Q: The target is an HPr-rel-A system PqqD family peptide chaperone from Saprospirales: MPDDPKLPSQKAPAMKLNPNIALSESGFLFHASTGDSYTVNPTGLHILQLIRQERSIQEIEETLTETYDLGELQAKEDVHDYLQYLRQLKIVIDE

The starting binder is a nanobody, numbered sequentially: EVQLVESGGGLVQAGGSLRLSCVASGITGRLIYTAWYRQPPGNERDWVATIVGYLMTYADSVKGRFTVSRDNAKNTLYLQMNSLEPEDTATYYCWDKQRDIWGQGTLVTVSS

The two are predicted to dock like this:
Amino acid sequence: MPDDPKLPSQKAPAMKLNPNIALSESGFLFHASTGDSYTVNPTGLHILQLIRQERSIQEIEETLTETYDLGELQAKEDVHDYLQYLRQLKIVIDE
Amino acid sequence: EVQLVESGGGLVQAGGSLRLSCVASGITGRLIYTAWYRQPPGNERDWVATIVGYLMTYADSVKGRFTVSRDNAKNTLYLQMNSLEPEDTATYYCWDKQRDIWGQGTLVTVSS
């Protein structure tokens, strides 16, 4: 049987906050698996909270433009770069 | 020509504060993964602090006293140093990991 071309939604790999991350409201982040700790500035903390709430990348970008007065291109670049390094540090993981 | 130039070093009494700056020039793109190191007299360079995007991490010896930050509009990395101790005496260098370049260093001397 040939595949139905009416493709259901293709789920891009969903990202989520690594369950082994402890994140405080003050911006302290502890990675229990690696023993590393970090400080996160208010913007970075907001992004991590949106990730924990399972908000889309587009919603995160909109937060940067609307709340933190970044241009649209700058927001896309910042989110791309931040998520790349968050994945490298295993703070964010793909499902 | 790609350059990192540190400034803000000097002589300060124990308990005092200094703010170091690291200005990047001649780069294309942005500073994203950058760090401060220091080299005490007669010793090797030691890591001090790193900023990656919106994350910061610090060596245990400076936690709570030093703060790293970045101003993307000016391509400038900062190190705010508070409650300075004589053991903080060193030449401080900034490093851009993405481009693997170092600044020339700025000397901080903390007197007792």
């Amino acid at each position: 049987m040939p595949d139905d071309p009416k493709l259901p939604s293709q789920k891009a790999p969903a990202m989520k906050l690594n369950p082994n991350i402890a994140l405080s409201e003050s911006g302290f982040l502890f990675h229990a698996s690696t023993g590393d700790s970090y400080t996160v500035n208010p913007t970075g903390l907001h992004i991590l909270q949106l990730i924990r709430q399972e908000r889309s990348i587009q919603e995160i970008e909109e937060t940067l433009t609307e709340t933190y007065d970044l241009g649209e291109l700058q927001a896309k670049e910042d989110v791309h770069d931040y998520l790349q390094y968050l994945r490298q540090l295993k703070i964010v993981i793909d499902e | 020509e790609v350059q990192l130039v540190e400034s803000g070093g000097g002589l300060v009494q124990a308990g005092g504060s200094l703010r170091l700056s690291c200005v990047a020039s001649g780069i294309t793109g942005r500073l994203i993964y950058t760090a401060w190191y220091r080299q005490p007299p007669g010793n090797e360079r030691d890591w001090v602090a790193t900023i990656v995007g919106y994350l910061m991490t610090y060596a245990d010896s400076v936690k709570g006293r030093f703060t790293v930050s970045r101003d993307n509009a000016k391509n400038t990395l900062y190190l705010q140093m508070n409650s300075l101790e004589p053991e903080d005496t060193a030449t401080y260098y900034c490093w851009d990991k993405q481009r693997d370049i170092w600044g020339q260093g700025t000397l901080v001397t903390v007197s007792s």

A: All structures and binding effects here are computed, not measured.

Q: What's the verdict on the binder mutations arginine 30 to glutamine, tyrosine 33 to aspartate and leucine 55 to alanine? In CDR1, Arg30 forms salt bridges with the target's Glu77, Asp78 and Asp81, and Tyr33 rests against its Tyr85. In CDR2, Leu55 meets its Tyr38, Val40 and Leu86.

A: Very unfavourable, with much weaker predicted binding and no reliable pose. Losing a positive charge and two bulky side chains probably strips away too much, though no single mutation can be blamed.

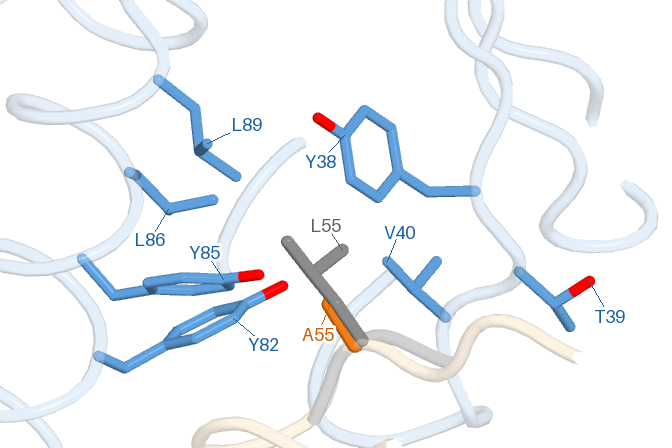
Leucine 55 to alanine near target Tyr38, Val40 and Leu86, with the old side chain gray, the new one orange and target residues blue. Dashes in these pictures mark polar contacts in a single prediction; the description keeps to bonds found in a majority of the models.

Q: How would tyrosine 54 to arginine change predicted engagement? This CDR2 tyrosine touches the target's Asn41, Thr43, Gly44, Ile47 and Tyr82, and hydrogen-bonds to its Asp78.

A: It greatly weakens predicted engagement. Arginine forms a salt bridge with Asp78 but loses Ile47, suggesting that charge cannot replace the ring's fit.

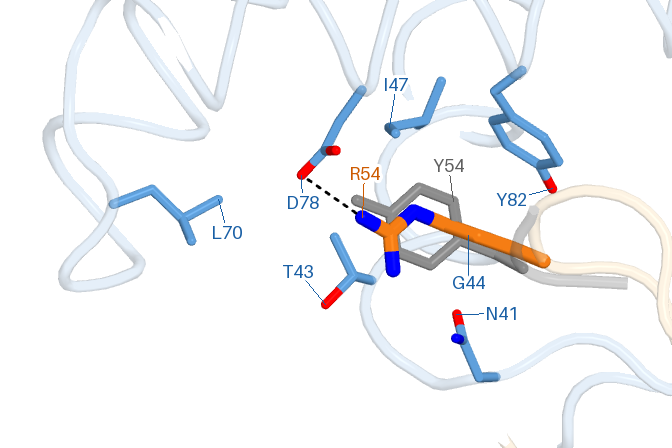
Tyrosine 54 to arginine near target Ile47, Asp78 and Tyr82.

Q: Is the target predicted to be bound less tightly after changing that same tyrosine 54 to isoleucine?

A: No, more tightly, the prediction says. Isoleucine gives up the hydrogen bonds but reaches the target's Val40, Leu48 and Leu86, while binder Leu55 gains target Ile91. Burial among these hydrophobic residues probably compensates. This becomes the parent sequence.

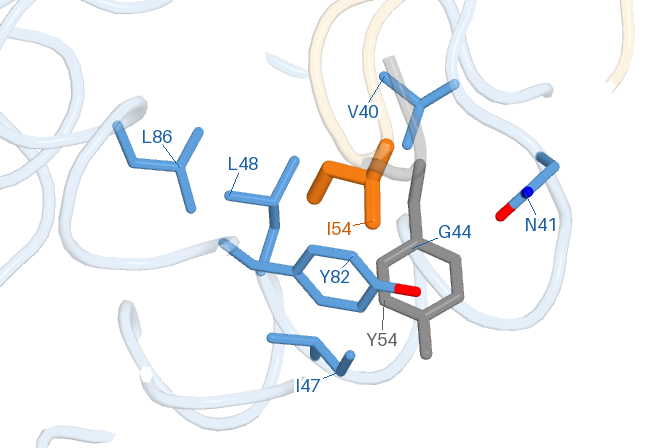
Tyrosine 54 to isoleucine near target Val40, Leu48 and Leu86.

Q: Would valine 52 to leucine, glycine 53 to valine and leucine 55 to tryptophan be expected to mature affinity? In CDR2, Val52 touches the target's Tyr85 and Leu89, Gly53 grazes its Tyr82, and Leu55 meets its Tyr38, Leu86 and Ile91.

A: No, predicted affinity erodes sharply, and no convincing pose emerges. Enlarging three nearby residues may overcrowd the interface.

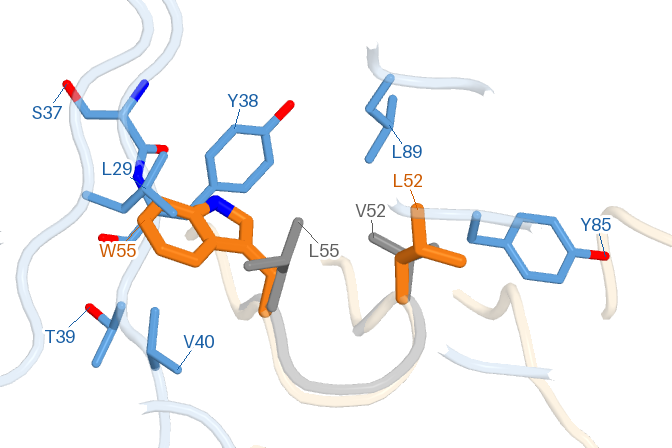
Leucine 55 to tryptophan and valine 52 to leucine, overlaid on the earlier pose near target Tyr38, Tyr85 and Leu89.

Q: What's the verdict on tyrosine 33 to histidine, isoleucine 54 to tyrosine and threonine 57 to tryptophan? Tyr33 touches target Tyr85, Ile54 occupies its hydrophobic patch, and Thr57 in CDR2 hydrogen-bonds to the backbone of target Ser37.

A: Unfavourable, with weaker modelled binding. His33 keeps Tyr85 and Tyr54 regains its earlier contacts. Trp57 trades the hydrogen bond for the target's Tyr38 and Leu89, while binder Leu55 and Met56 lose contacts. The large ring may displace its neighbours, but its effect isn't isolated.

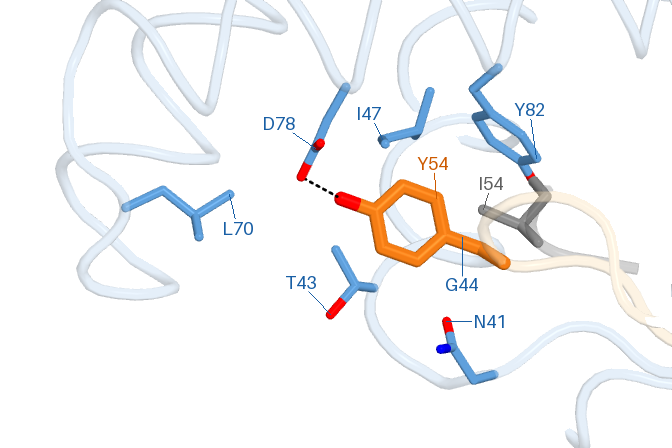
Isoleucine 54 to tyrosine near target Asn41, Asp78 and Tyr82.

Q: How would modelled engagement change with isoleucine 54 to tyrosine, glycine 53 to leucine and threonine 57 to serine? Gly53 still only brushes target Tyr82, and the other two sit as before.

A: Predicted engagement strengthens. Leu53 lies against the target's Asp81 and Tyr82, Tyr54 hydrogen-bonds to its Asn41 and Asp78, and Ser57 touches its Tyr38. The binder's framework Lys63 gains a hydrogen bond to target Ser37. Leucine plausibly fills space that glycine leaves empty, though credit belongs to the set. All three enter the parent sequence.

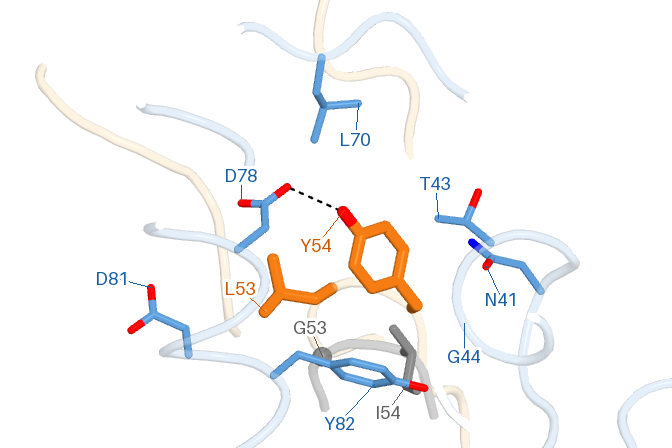
Isoleucine 54 to tyrosine and glycine 53 to leucine near target Asp78, Asp81 and Tyr82.

Q: Is the target expected to be bound less tightly after leucine 53 to glutamate, at that contact with its Asp81 and Tyr82?

A: Yes, far less tightly in the prediction. Glutamate keeps both contacts but brings negative charge close to the target's Asp78 and Asp81, which probably repel it.

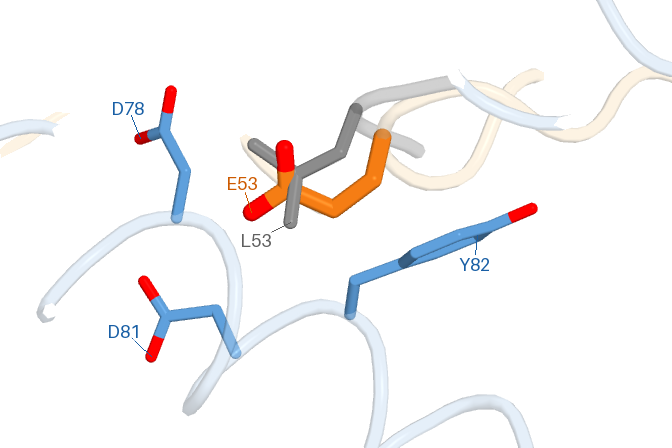
Leucine 53 to glutamate near target Asp78, Asp81 and Tyr82.

Q: Would methionine 56 to threonine be predicted to mature affinity? This CDR2 residue pairs backbones with target Thr39 and lies along Thr39, Val40 and Asn41.

A: No, computed affinity falls steeply. Threonine keeps the pairing and adds a hydrogen bond to Thr39's backbone, but the packing disappears. Methionine's reach seems to matter more.

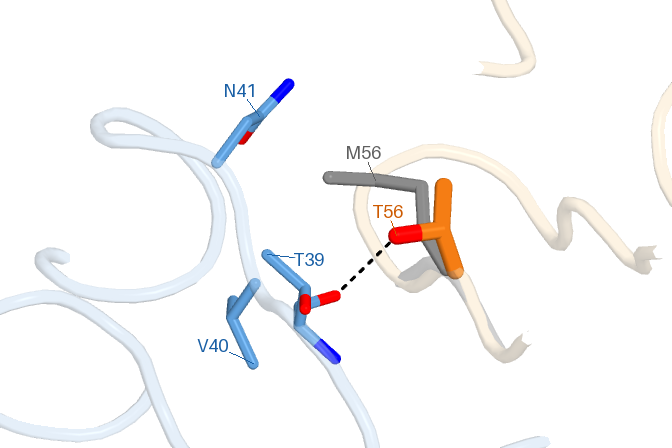
Methionine 56 to threonine near target Thr39, Val40 and Asn41.

Q: What's the verdict on serine 57 to asparagine, beside target Tyr38?

A: Neutral. Predicted binding is about the same. Asparagine also touches Tyr38, so either small polar residue seems to fit. The parent sequence keeps serine.

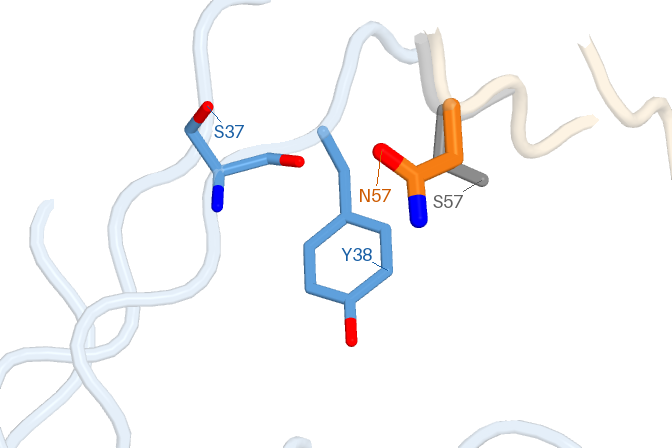
Serine 57 to asparagine near target Ser37 and Tyr38.

Q: How would isoleucine 32 to proline, tyrosine 33 to methionine and serine 57 to glycine change predicted engagement? Ile32 in CDR1 skims the target's Asp81, Tyr33 meets its Tyr85, and Ser57 its Tyr38.

A: Modelled engagement weakens. Pro32 still skims Asp81, Met33 finds no lasting contact, and Gly57 hardly reaches Tyr38. Reduced packing against both target tyrosines is a plausible cause.

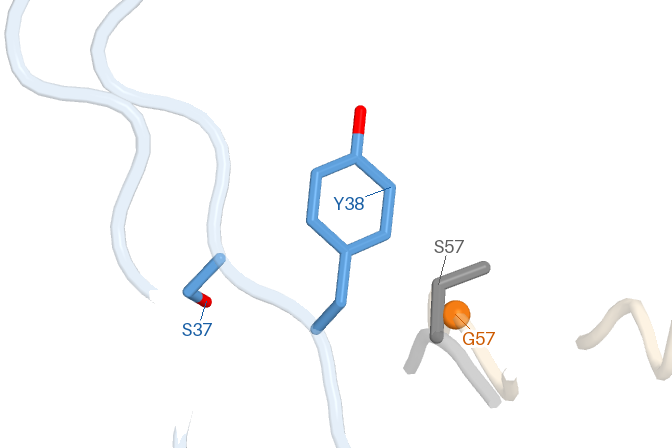
Serine 57 to glycine near target Ser37 and Tyr38.

Q: Is the target predicted to be bound less tightly after tyrosine 33 to phenylalanine, leucine 53 to aspartate and leucine 55 to tyrosine? Tyr33 touches the target's Tyr85, Leu53 its Asp81 and Tyr82, and Leu55 its Tyr38, Val40 and Tyr85.

A: Yes, much less tightly by prediction, with no dependable pose. Asp53 may be repelled, as glutamate seems to be, and Tyr55 may be too bulky, but their effects can't be separated.

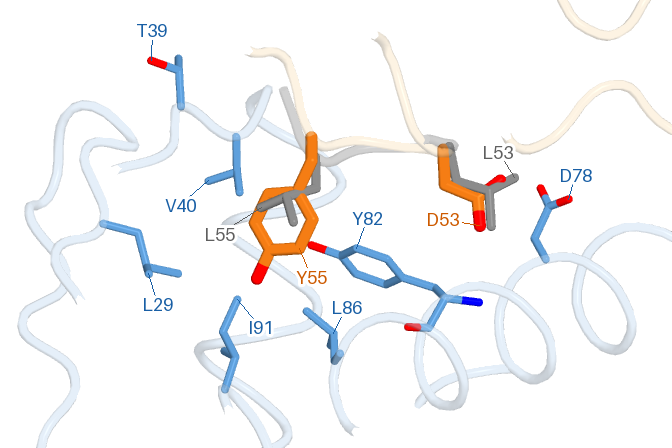
Leucine 55 to tyrosine and leucine 53 to aspartate near target Val40, Asp78 and Tyr82.

Q: Would tyrosine 54 to threonine be expected to mature affinity? The ring spans the target's Asn41, Thr43, Gly44, Ile47, Asp78 and Tyr82.

A: No, predicted affinity erodes badly. Threonine hydrogen-bonds to Tyr82 but loses Ile47 and Asp78, and binder Arg30 loses its salt bridges to target Glu77 and Asp81. The shorter side chain may let the binder shift.

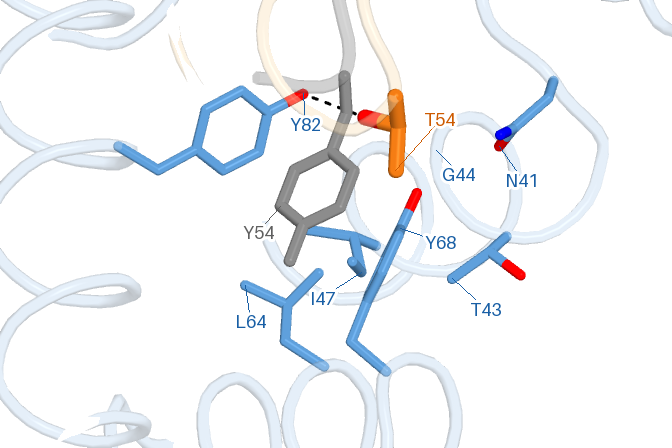
Tyrosine 54 to threonine near target Asn41, Ile47 and Tyr82.

Q: What's the verdict on tyrosine 54 to aspartate, replacing the residue that hydrogen-bonds to target Asp78?

A: Strongly unfavourable for predicted binding. Aspartate hydrogen-bonds to the target's Asn41 and Gly44 but misses Ile47 and Asp78, and binder Arg30 lets go of target Glu77. A short acid probably suits this partly hydrophobic site poorly.

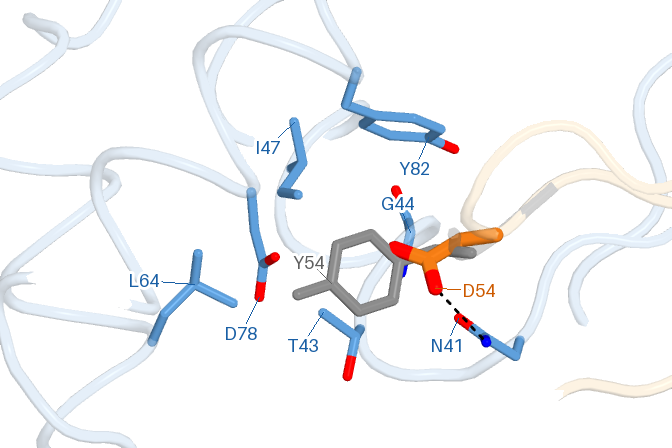
Tyrosine 54 to aspartate near target Asn41, Gly44 and Asp78.

Q: How would tyrosine 54 to isoleucine change modelled engagement in the current parent sequence, where the ring still reaches target Ile47 and Asp78?

A: It greatly weakens predicted engagement, leaving no trustworthy pose. The same mutation helps alongside Gly53 and Thr57, so context matters. Perhaps Leu53 prevents isoleucine from settling into the hydrophobic patch.

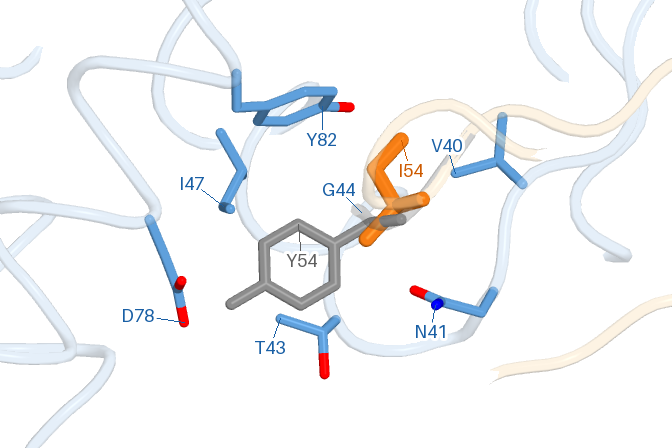
Tyrosine 54 to isoleucine near target Val40, Ile47 and Tyr82.

Q: Is the target expected to be bound less tightly after leucine 53 to proline, next to its Asp81 and Tyr82?

A: Yes, it is predicted to be bound far less tightly. Proline keeps Asp81 but loses Tyr82, and binder Met56 loses the target's Val40 and Asn41. Proline's rigid backbone may distort CDR2.

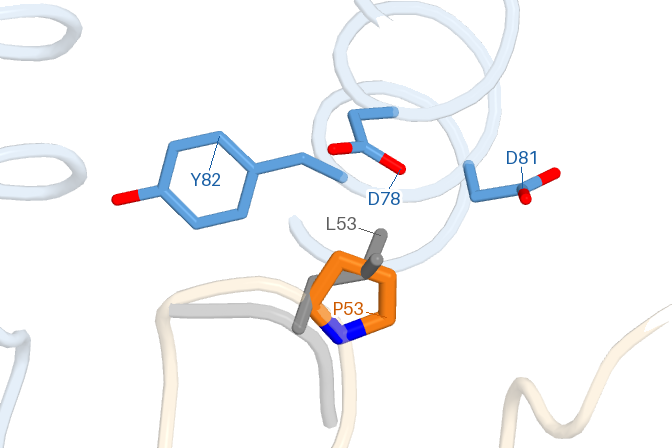
Leucine 53 to proline near target Asp81 and Tyr82.

Q: Would tyrosine 54 to serine be predicted to mature affinity, at the site between target Asn41 and Asp78?

A: No, computed affinity drops sharply. Serine hydrogen-bonds to the target's Gly44 backbone and Tyr82, but the ring's packing is gone, as are binder Arg30's salt bridges to target Glu77 and Asp81. Again, new hydrogen bonds apparently cannot replace bulk.

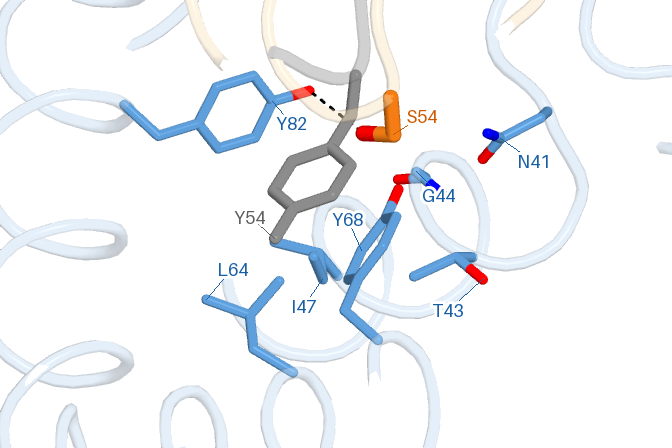
Tyrosine 54 to serine near target Asn41, Gly44 and Tyr82.

Q: What's the verdict on leucine 55 to isoleucine? Leu55 touches the target's Tyr38, Val40 and Tyr85.

A: Favourable: predicted binding improves. Isoleucine keeps those contacts and adds target Tyr82, although binder Met56 loses Val40. Branching nearer the backbone probably fits this aromatic surface better. The mutation is kept.

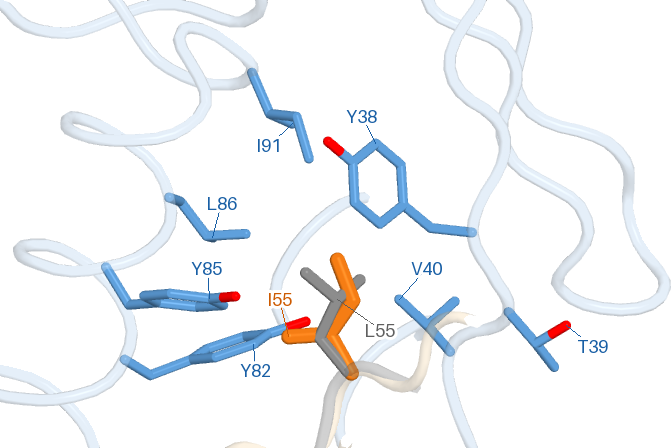
Leucine 55 to isoleucine near target Tyr38, Val40, Tyr82 and Tyr85.

Q: Which design is best overall?

A: The one carrying glycine 53 to leucine, leucine 55 to isoleucine and threonine 57 to serine. It has a confidently modelled interface and far better predicted binding than the start: EVQLVESGGGLVQAGGSLRLSCVASGITGRLIYTAWYRQPPGNERDWVATIVLYIMSYADSVKGRFTVSRDNAKNTLYLQMNSLEPEDTATYYCWDKQRDIWGQGTLVTVSS

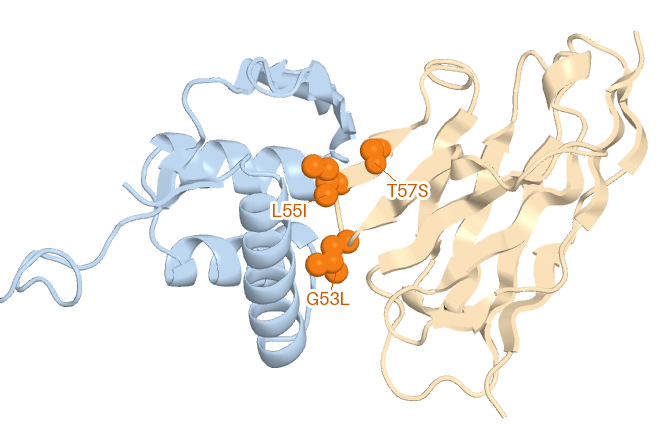
The final complex, with the target pale blue, the binder pale orange and side chains that differ from the start as orange spheres.

Q: What does this target want from a binder?

A: The predictions favour an interface carried by CDR2: leucine at 53 against the target's Asp81 and Tyr82, tyrosine at 54 reaching its Ile47 and Asp78, isoleucine at 55 among its Tyr38, Val40, Tyr82 and Tyr85, and methionine at 56 along its Thr39 and Asn41. Serine or asparagine suits 57. In CDR1, Arg30 pairs with the acidic patch and Tyr33 with target Tyr85, though neither is mutated alone.

They disfavour acid or proline at 53, threonine at 56, and small polar or charged residues at 54, where isoleucine helps only alongside Gly53 and Thr57. Alanine and aromatics at 55 appear only in combinations that fare poorly, so they warrant caution.